**User:** The target is UPF0235 protein COA52_14510 from Alphaproteobacteria.

Target sequence: MAADDHSDLRLFIGDSRAFNLRVTPNASANKIKLDNGSGRVSTPNSPGDSSGKPDDEKILRIYVTCAPEDGKANKAVIKLLAKALGVPKSGLQVIRGHKSRTKTIAFL

Starting nanobody, numbered sequentially along the chain: QVQLQESGGGLVQPGGSLRLSCAASGSIFDVYLMGWYRQAPGKQREQVATITDDGSTNYADSVKGRFTISRDNAKNTVYLQMNSLKPEDTAVYYCNAVHFDSRGRFRDSWGQGTQVTVSS

In silico complex, binder last:
């Protein structure tokens, strides 16, 4: 259900004023995905790898259908996030990564 | 931790000007965004102006053309030049900084606030 992705998004962000995300342009659909960090591949003999990925390794991924031109992708990311979070677009700003697939978004 | 100190508030007549300053000190690792917010009695805090480390700005519609935010990254200091002040600008003005701590988490810090009163 799409509602689970939005619940996970709210939990990922919490009370934080900003968060990082990764953008994939030219996608088949606009989509928000929180990558929980893949579960480690279970191996019987992983002697030095005793911890799974902690929550701080989660990656917020945003897929947008538009081309990767900086202005179009940033606009699409803000629109999708505003809708998913239930906030106005004017309450979000890209504060770093305007020309990068890794972006930082702040609540204003 | 990170401490923010505002200065420059006061009493001014309508049409007048003030310049607010806010210096950040303490354990500052990477400050992404600095800005000014204000809160009038009985109202919610509202964004006034923000500025990123590369100089991109955002202003509330109510202050566009009258207020100018600027920033000195070497000193981690943000300024707000307020011109053509109106009684509606009366509020406590708070400095805010969004920063990235050494453990990779976003934090924000708030100043104690400085009063701006615009009254004839």
């Amino acid at each position: 259900m799409a509602a689970d992705d939005h619940s996970d998004l709210r939990l990922f962000i919490g009370d934080s004023r900003a968060f990082n995300l990764r953008v994939t342009p030219n996608a088949s659909a606009n989509k928000i995905k929180l990558d929980n960090g893949s579960g480690r591949v279970s191996t019987p003999n992983s002697p030095g790898d005793s911890s799974g990925k902690p929550d701080d390794e989660k990656i917020l991924r945003i897929y947008v259908t538009c081309a990767p031109e900086d202005g179009k992708a940033n606009k699409a990311v803000i629109k999708l996030l505003a809708k998913a979070l239930g906030v106005p677009k004017s309450g979000l700003q890209v504060i770093r990564g305007h020309k990068s697939r890794t972006k930082t978004i702040a609540f204003l | 931790q990170v401490q923010l100190q505002e200065s420059g508030g006061g009493l001014v007549q309508p049409g007048g000007s003030l310049r607010l300053s806010c210096a950040a000190s303490g354990s500052i690792f990477d400050v992404y965004l600095m800005g000014w917010y204000r809160q009038a009695p009985g109202k919610q805090r509202e964004q006034v102006a923000t500025i990123t480390d590369d100089g991109s700005t955002n202003y509330a519609d109510s202050v566009k053309g009258r207020f100018t935010i600027s920033r000195d990254n070497a000193k981690n200091t943000v300024y707000l030049q307020m011109n053509s002040l109106k009684p509606e600008d009366t509020a406590v003005y708070y400095c805010n900084a969004v920063h990235f701590d050494s453990r990779g988490r976003f934090r924000d810090s708030w100043g104690q606030g400085t009063q701006v009163t615009v009254s004839s």

**Assistant:** All structures and outcomes here are predicted rather than measured, so real binding may differ.

**User:** What do the binder replacements Asp30→Glu and Asn96→Arg do in the first round?

**Assistant:** Asp30 in CDR1 forms a salt bridge with target Arg96, and Asn96 in CDR3 hydrogen-bonds to target Arg17. The pair is predicted to be severely damaging, so the starting design remains the current lead. No reliable complex emerges. A positive charge beside target Arg17 could cause repulsion, though the replacements are not tested separately.

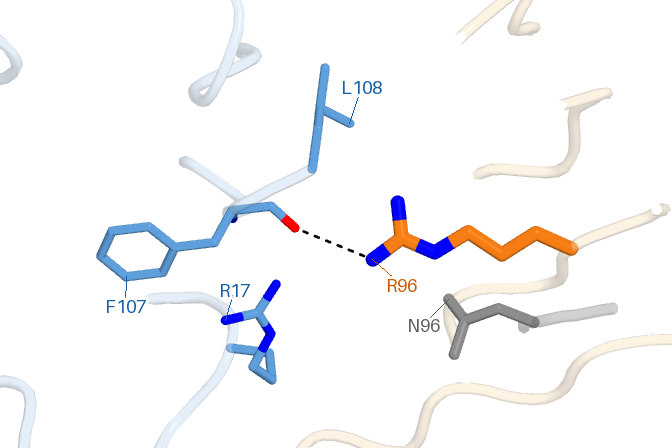
Asn96→Arg near target Arg17, Phe107 and Leu108, with the old side chain gray, the new one orange and target residues blue. Dashes in these pictures mark polar contacts in a single prediction; the discussion ignores those that don't recur across predictions.

**User:** What about Val31→Ile, Tyr32→His and Phe106→Tyr?

**Assistant:** In CDR1, Val31 grazes target Arg96, while Tyr32 lies against target Ile95, Arg96 and Thr104 and hydrogen-bonds to that arginine. Phe106 in CDR3 rests on target Ala18, Phe19, Asn20 and Thr104. This round is predicted to be advantageous and becomes the current lead.

Ile31 has no lasting contact, His32 touches only target Arg96, and binder Asp30 loses its salt bridge. Tyr106 sits against target Ala18 and Thr104 and makes a backbone-to-backbone hydrogen bond with target Arg17. That pairing may outweigh the losses, but no single replacement can take the credit.

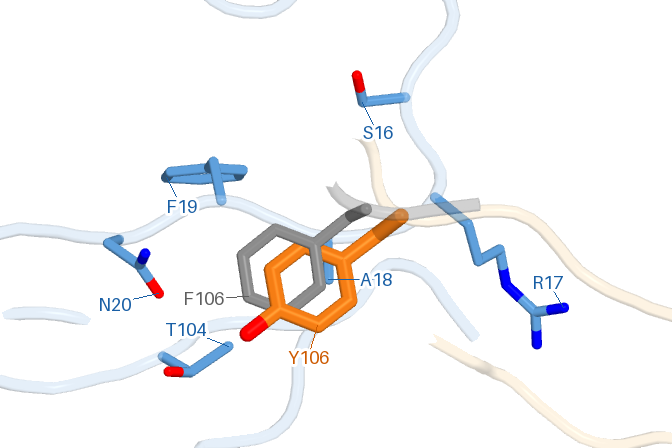
Phe106→Tyr beside target Ser16 through Asn20 and Thr104.

**User:** How do Ser56→Ile and His99→Tyr fare?

**Assistant:** Ser56 in CDR2 only brushes target Gln93 and His98, and His99 in CDR3 has no stable contact. The prediction is advantageous, and both carry forward. Ile56 rests against target His98, binder Asn58 now meets target Gln93, and Tyr99 still has no regular partner. The larger, nonpolar isoleucine plausibly covers the histidine ring better than serine, although Tyr99 could contribute indirectly.

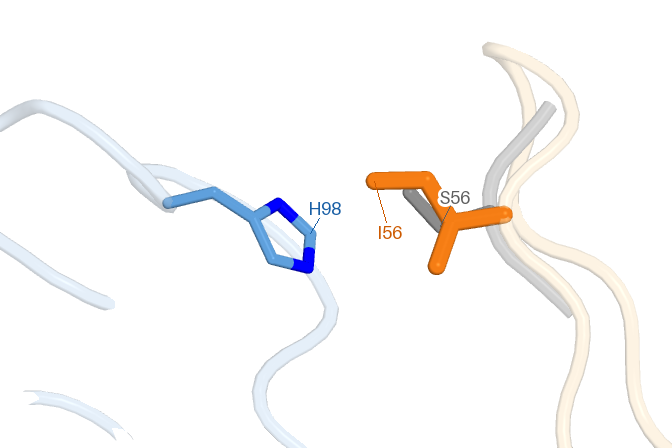
Ser56→Ile next to target His98.

**User:** And Phe29→Ser, Asp30→Asn and Asp101→Val?

**Assistant:** None of these residues, in CDR1 and CDR3, consistently touches the target in the current lead. Together the replacements are predicted to be strongly advantageous, and all are kept.

The new side chains make no steady contact either. Elsewhere, binder Tyr106 gains a backbone hydrogen bond to target Ser16, plus packing and a hydrogen bond with target Asn20. Binder Thr50 loses contact with target Leu108, and binder Asp53 loses its salt bridge to target Arg96. The loops may settle differently, but the contacts do not clearly explain so large a gain.

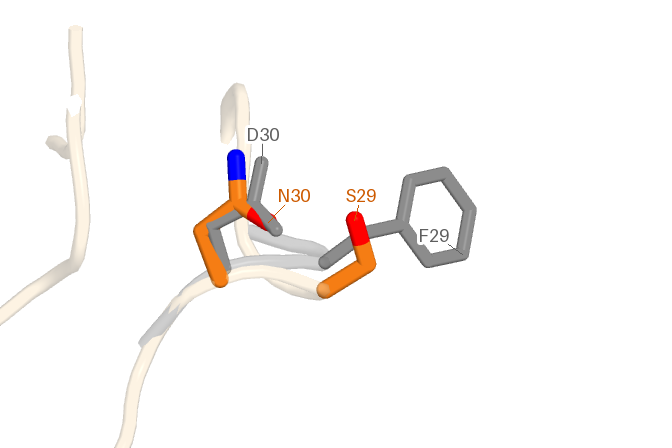
Phe29→Ser and Asp30→Asn, with no target residue near enough to draw.

**User:** What happens with Thr52→Glu, Ile56→Leu and Tyr106→Arg?

**Assistant:** In CDR2, Thr52 leans on target Ile95 and Ile56 on target His98. Tyr106 lies along target Ser16, Arg17, Ala18 and Asn20 and reaches Thr104. The set is predicted to be highly damaging and is dropped. The binder can no longer be placed with confidence. Putting a charge against nonpolar target Ile95 and removing the aromatic ring are both possible causes.

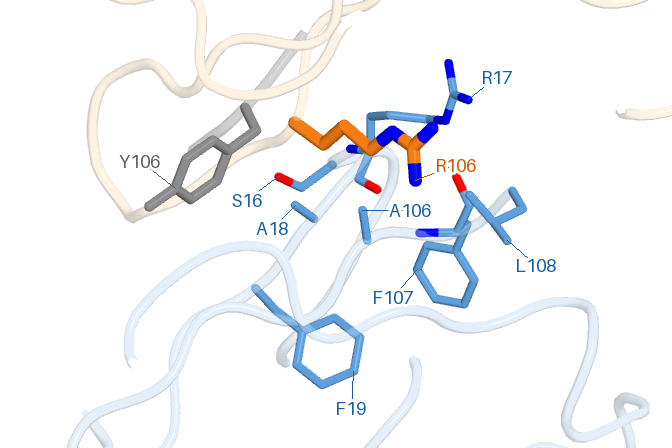
Tyr106→Arg, overlaid on the earlier pose, near target Ser16 through Phe19 and Ala106 through Leu108.

**User:** What of Leu33→Trp, Tyr106→Asp and Asp108→Tyr?

**Assistant:** Leu33 in CDR1 contacts target Ile95, Tyr106 covers the target strand at Ala18 and Asn20, and Asp108 in CDR3 forms a salt bridge with target Arg17. A severely damaging effect is predicted, so the current lead stands. There is no dependable binding arrangement. The ring at 106 and the charge at 108 disappear together, and tryptophan may be too bulky at 33.

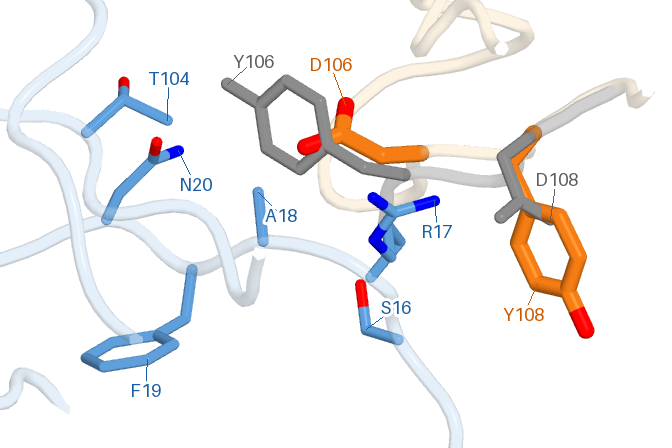
Tyr106→Asp and Asp108→Tyr, overlaid on the earlier pose, with target Ser16 through Asn20 and Thr104.

**User:** Suppose the round is Leu33→Tyr, Thr50→Tyr and Ile56→Tyr?

**Assistant:** Leu33 and Ile56 touch target Ile95 and His98 respectively, and Thr50 in CDR2 hydrogen-bonds to target Gln93. These replacements are predicted to be strongly damaging and are not kept.

Tyr33 and Tyr56 retain the old partners, while Tyr50 lies against target Gln93 and hydrogen-bonds to target His98 and the Val94 backbone. Other contacts appear too, including binder Asp53's salt bridge to target Arg96. However, binder framework residues Tyr37 and Gln47 lose target Leu108, and Tyr37 loses its hydrogen bond to target Arg17. The bulky rings may shift the binder, buying local contacts at the cost of more valuable ones.

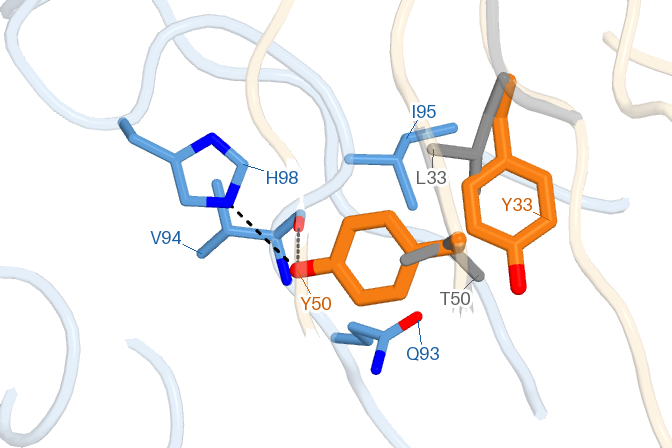
Thr50→Tyr and Leu33→Tyr near target Gln93, Val94, Ile95 and His98, with the old binder overlaid on the new pose.

**User:** How about Asp54→Glu and Arg107→Gly?

**Assistant:** Asp54 in CDR2 skims target His98, and Arg107 in CDR3 skims target Arg17. The pair is predicted to be tolerated, with essentially no change, and is not adopted. Both new residues remain just as marginal, which suggests that neither position contributes much to the interface.

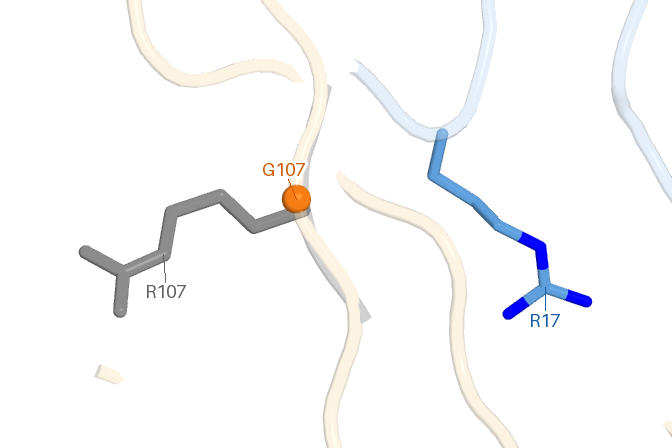
Arg107→Gly beside target Arg17.

**User:** What follows from Thr50→Tyr with Tyr106→Met?

**Assistant:** Thr50 hydrogen-bonds to target Gln93, and Tyr106 rests on target Ala18, Asn20 and Thr104. This combination is predicted to be very damaging and is discarded. No convincing complex forms in the model. Tyr50 still allows one in its earlier combination, so suspicion falls partly on methionine, which is hydrophobic but lacks a flat ring.

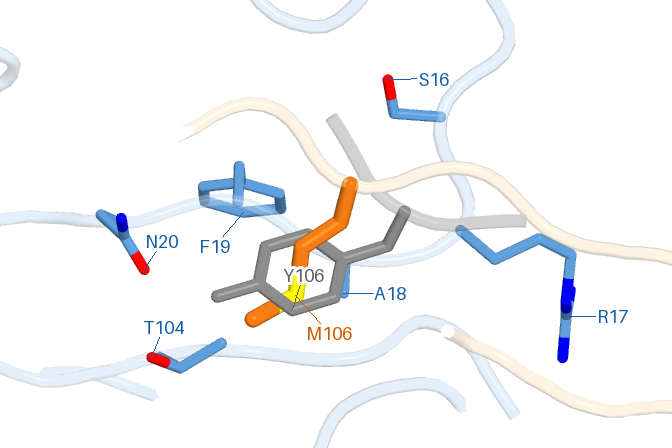
Tyr106→Met with target Ser16 through Asn20 and Thr104.

**User:** And Thr50→Ile, Asp53→Trp and Tyr106→Asp?

**Assistant:** Thr50 bonds to target Gln93, Asp53 in CDR2 hardly reaches target Arg96, and Tyr106 covers target Ala18 and its neighbours. The predicted result is severely damaging, leaving the current lead in place. The binder's position becomes uncertain. Isoleucine lacks threonine's hydrogen-bonding hydroxyl, tryptophan adds bulk, and aspartate cannot cover the surface a ring does; any of these could matter.

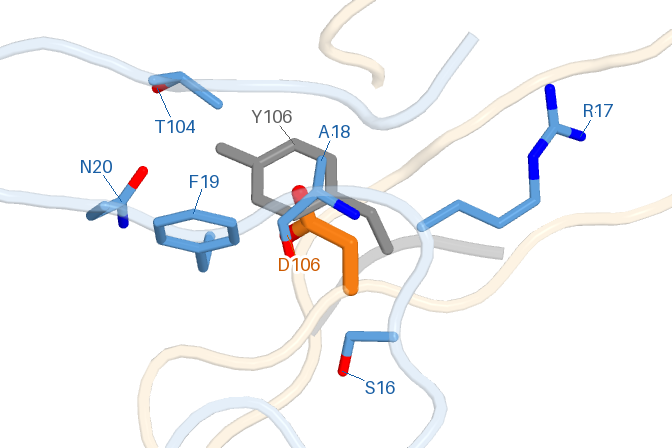
Tyr106→Asp near target Ser16 through Asn20 and Thr104.

**User:** What do Leu33→Ser, Gly104→Ser and Tyr106→Arg do?

**Assistant:** Leu33 sits against target Ile95. Gly104 in CDR3 lightly touches target Ser16, Ala18 and Asn20, the stretch Tyr106 holds. The round is predicted to be highly damaging, and nothing carries forward. Without a trustworthy complex the cause is unclear, but serine offers less nonpolar surface than leucine, and flexible, charged arginine may be a poor substitute for tyrosine.

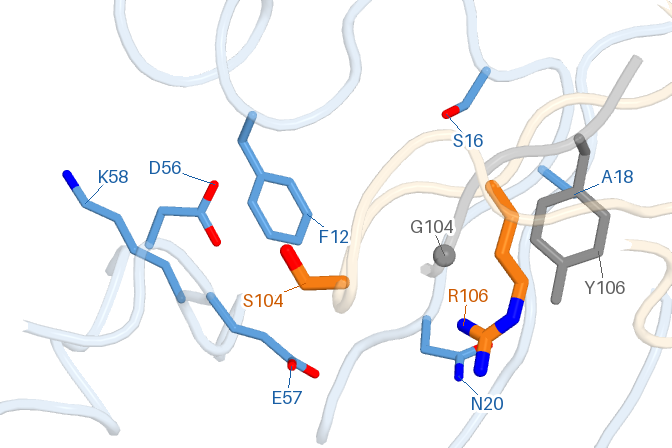
Tyr106→Arg and Gly104→Ser with target residues including Phe12, Ser16, Ala18 and Asn20.

**User:** What about Asn58→Ser and Asp108→Ala?

**Assistant:** Asn58 in CDR2 contacts target Gln93, and Asp108 both lies against target Arg17 and pairs with its charge. The replacements are predicted to be damaging and are set aside.

Ser58 scarcely reaches target Gln93, and Ala108 touches target Arg17 without a salt bridge. Binder Tyr37 and Asn96 also lose their hydrogen bonds to that arginine, and binder Gln47 loses target Leu108, although binder Asp53 regains its bridge to target Arg96. Asp108 may therefore hold target Arg17 in position for its other partners.

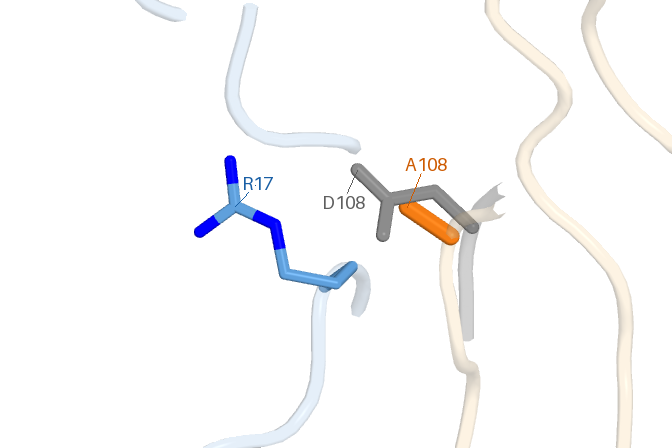
Asp108→Ala next to target Arg17.

**User:** How do Leu33→Phe, Arg105→Tyr and Tyr106→Glu turn out?

**Assistant:** Leu33 touches target Ile95. Arg105 in CDR3 forms a salt bridge with target Asp15 and hydrogen-bonds to the target's Ile13 backbone, while Tyr106 holds the adjoining stretch. They are predicted to be strongly damaging, and the current lead stays. The model finds no reliable placement. Removing a positive charge and adding a negative one near target Asp15 may compound the loss of the ring at 106.

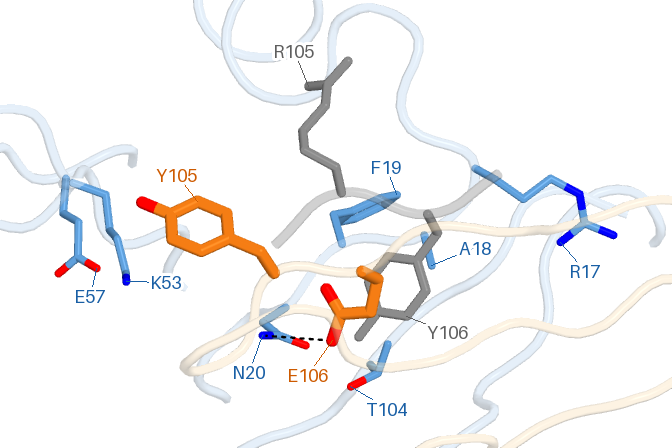
Tyr106→Glu and Arg105→Tyr with target residues including Arg17 through Asn20 and Thr104.

**User:** And Asp54→Leu, Tyr106→Asn and Asp108→Glu?

**Assistant:** Asp54 grazes target His98, Tyr106 lies over target Ala18, Asn20 and Thr104, and Asp108 pairs with target Arg17. Predicted to be severely damaging, this set is also dropped. Its contacts cannot be read with confidence. Asparagine can hydrogen-bond but offers little packing surface, and glutamate's extra length may misplace the charge.

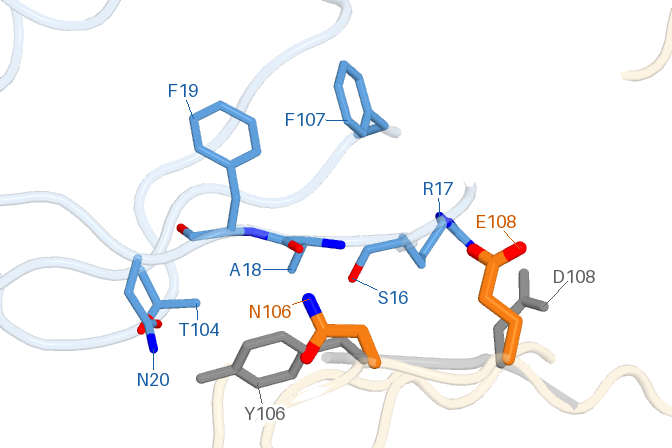
Tyr106→Asn and Asp108→Glu, overlaid on the earlier pose, near target Ser16 through Asn20, Thr104 and Phe107.

**User:** What comes of Asn96→Glu, Val98→Glu and Arg105→Asn?

**Assistant:** In CDR3, Asn96 hydrogen-bonds to target Arg17, Val98 presses against it, and Arg105 engages target Ile13 and Asp15. The prediction is highly damaging, so none is retained. No well-defined complex appears, even with Tyr106 intact. Two nearby glutamates may repel each other and binder Asp108, and asparagine cannot replace the salt bridge to target Asp15.

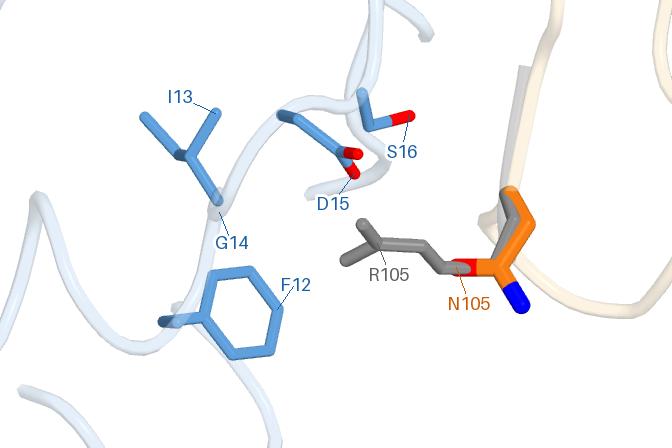
Arg105→Asn, overlaid on the earlier pose, beside target Phe12 through Ser16.

**User:** What about Val98→Gln, Tyr106→Asn and Arg107→Glu?

**Assistant:** All three old residues meet target Arg17: Val98 by packing, Tyr106 through the backbone, and Arg107 only faintly. The round is predicted to be very damaging, and the current lead is unchanged. The binding arrangement is unresolved. Since position 107 tolerates glycine, lost packing at 98 or 106 seems the likelier cause, though glutamate could have its own cost.

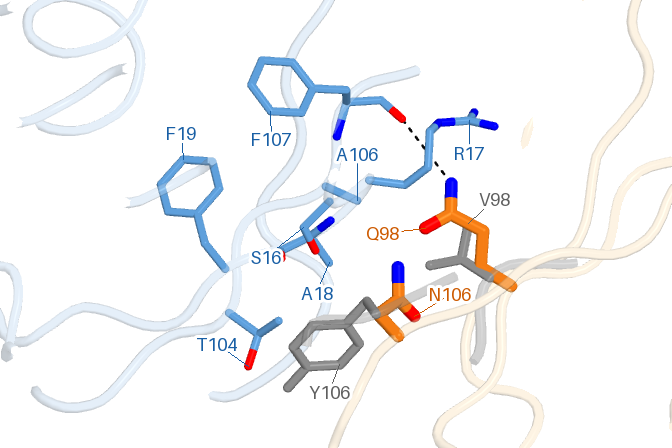
Tyr106→Asn and Val98→Gln near target Ser16 through Phe19, Thr104, Ala106 and Phe107.

**User:** Which design is best overall?

**Assistant:** The lead from the fourth round is predicted to be far better than the start, with a confidently modelled interface. It carries Phe29→Ser, Asp30→Asn, Val31→Ile, Tyr32→His, Ser56→Ile, His99→Tyr, Asp101→Val and Phe106→Tyr.

Final sequence: QVQLQESGGGLVQPGGSLRLSCAASGSISNIHLMGWYRQAPGKQREQVATITDDGITNYADSVKGRFTISRDNAKNTVYLQMNSLKPEDTAVYYCNAVYFVSRGRYRDSWGQGTQVTVSS

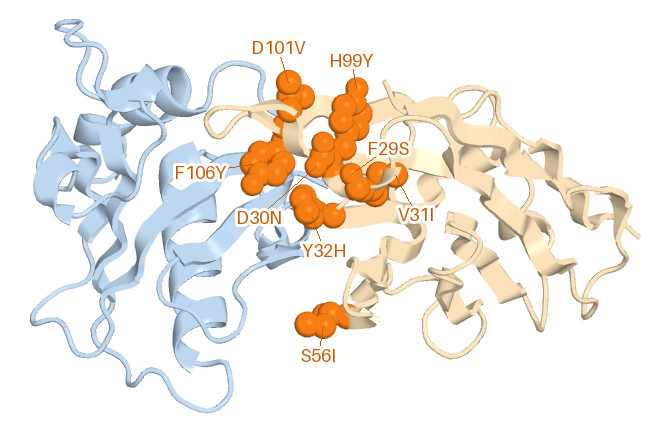
The whole final complex, with the target pale blue, the binder pale orange and side chains that differ from the start as orange spheres.

**User:** What does this target want from a binder?

**Assistant:** The predictions favor an aromatic residue at binder position 106, with tyrosine lying along target Ser16 to Asn20, and a positive Arg105 facing target Asp15. They also favor surrounding target Arg17 with a short acid at 108, hydrogen-bonding Tyr37 and Asn96, and small, nonpolar Val98.

On the other patch, they favor modestly sized side chains: Leu33 and Thr52 on target Ile95, polar Thr50 and Asn58 at target Gln93, and nonpolar Ile56 on target His98. Binder His32 rests against target Arg96, where salt bridges appear dispensable.

They argue against nonaromatic residues at 106, removing the charge at 105 or 108, adding charges at binder 96 or 98, and bulky rings at 33 and 50, which may pull the framework off target Leu108. Each warning is an inference, because every round changes several residues together.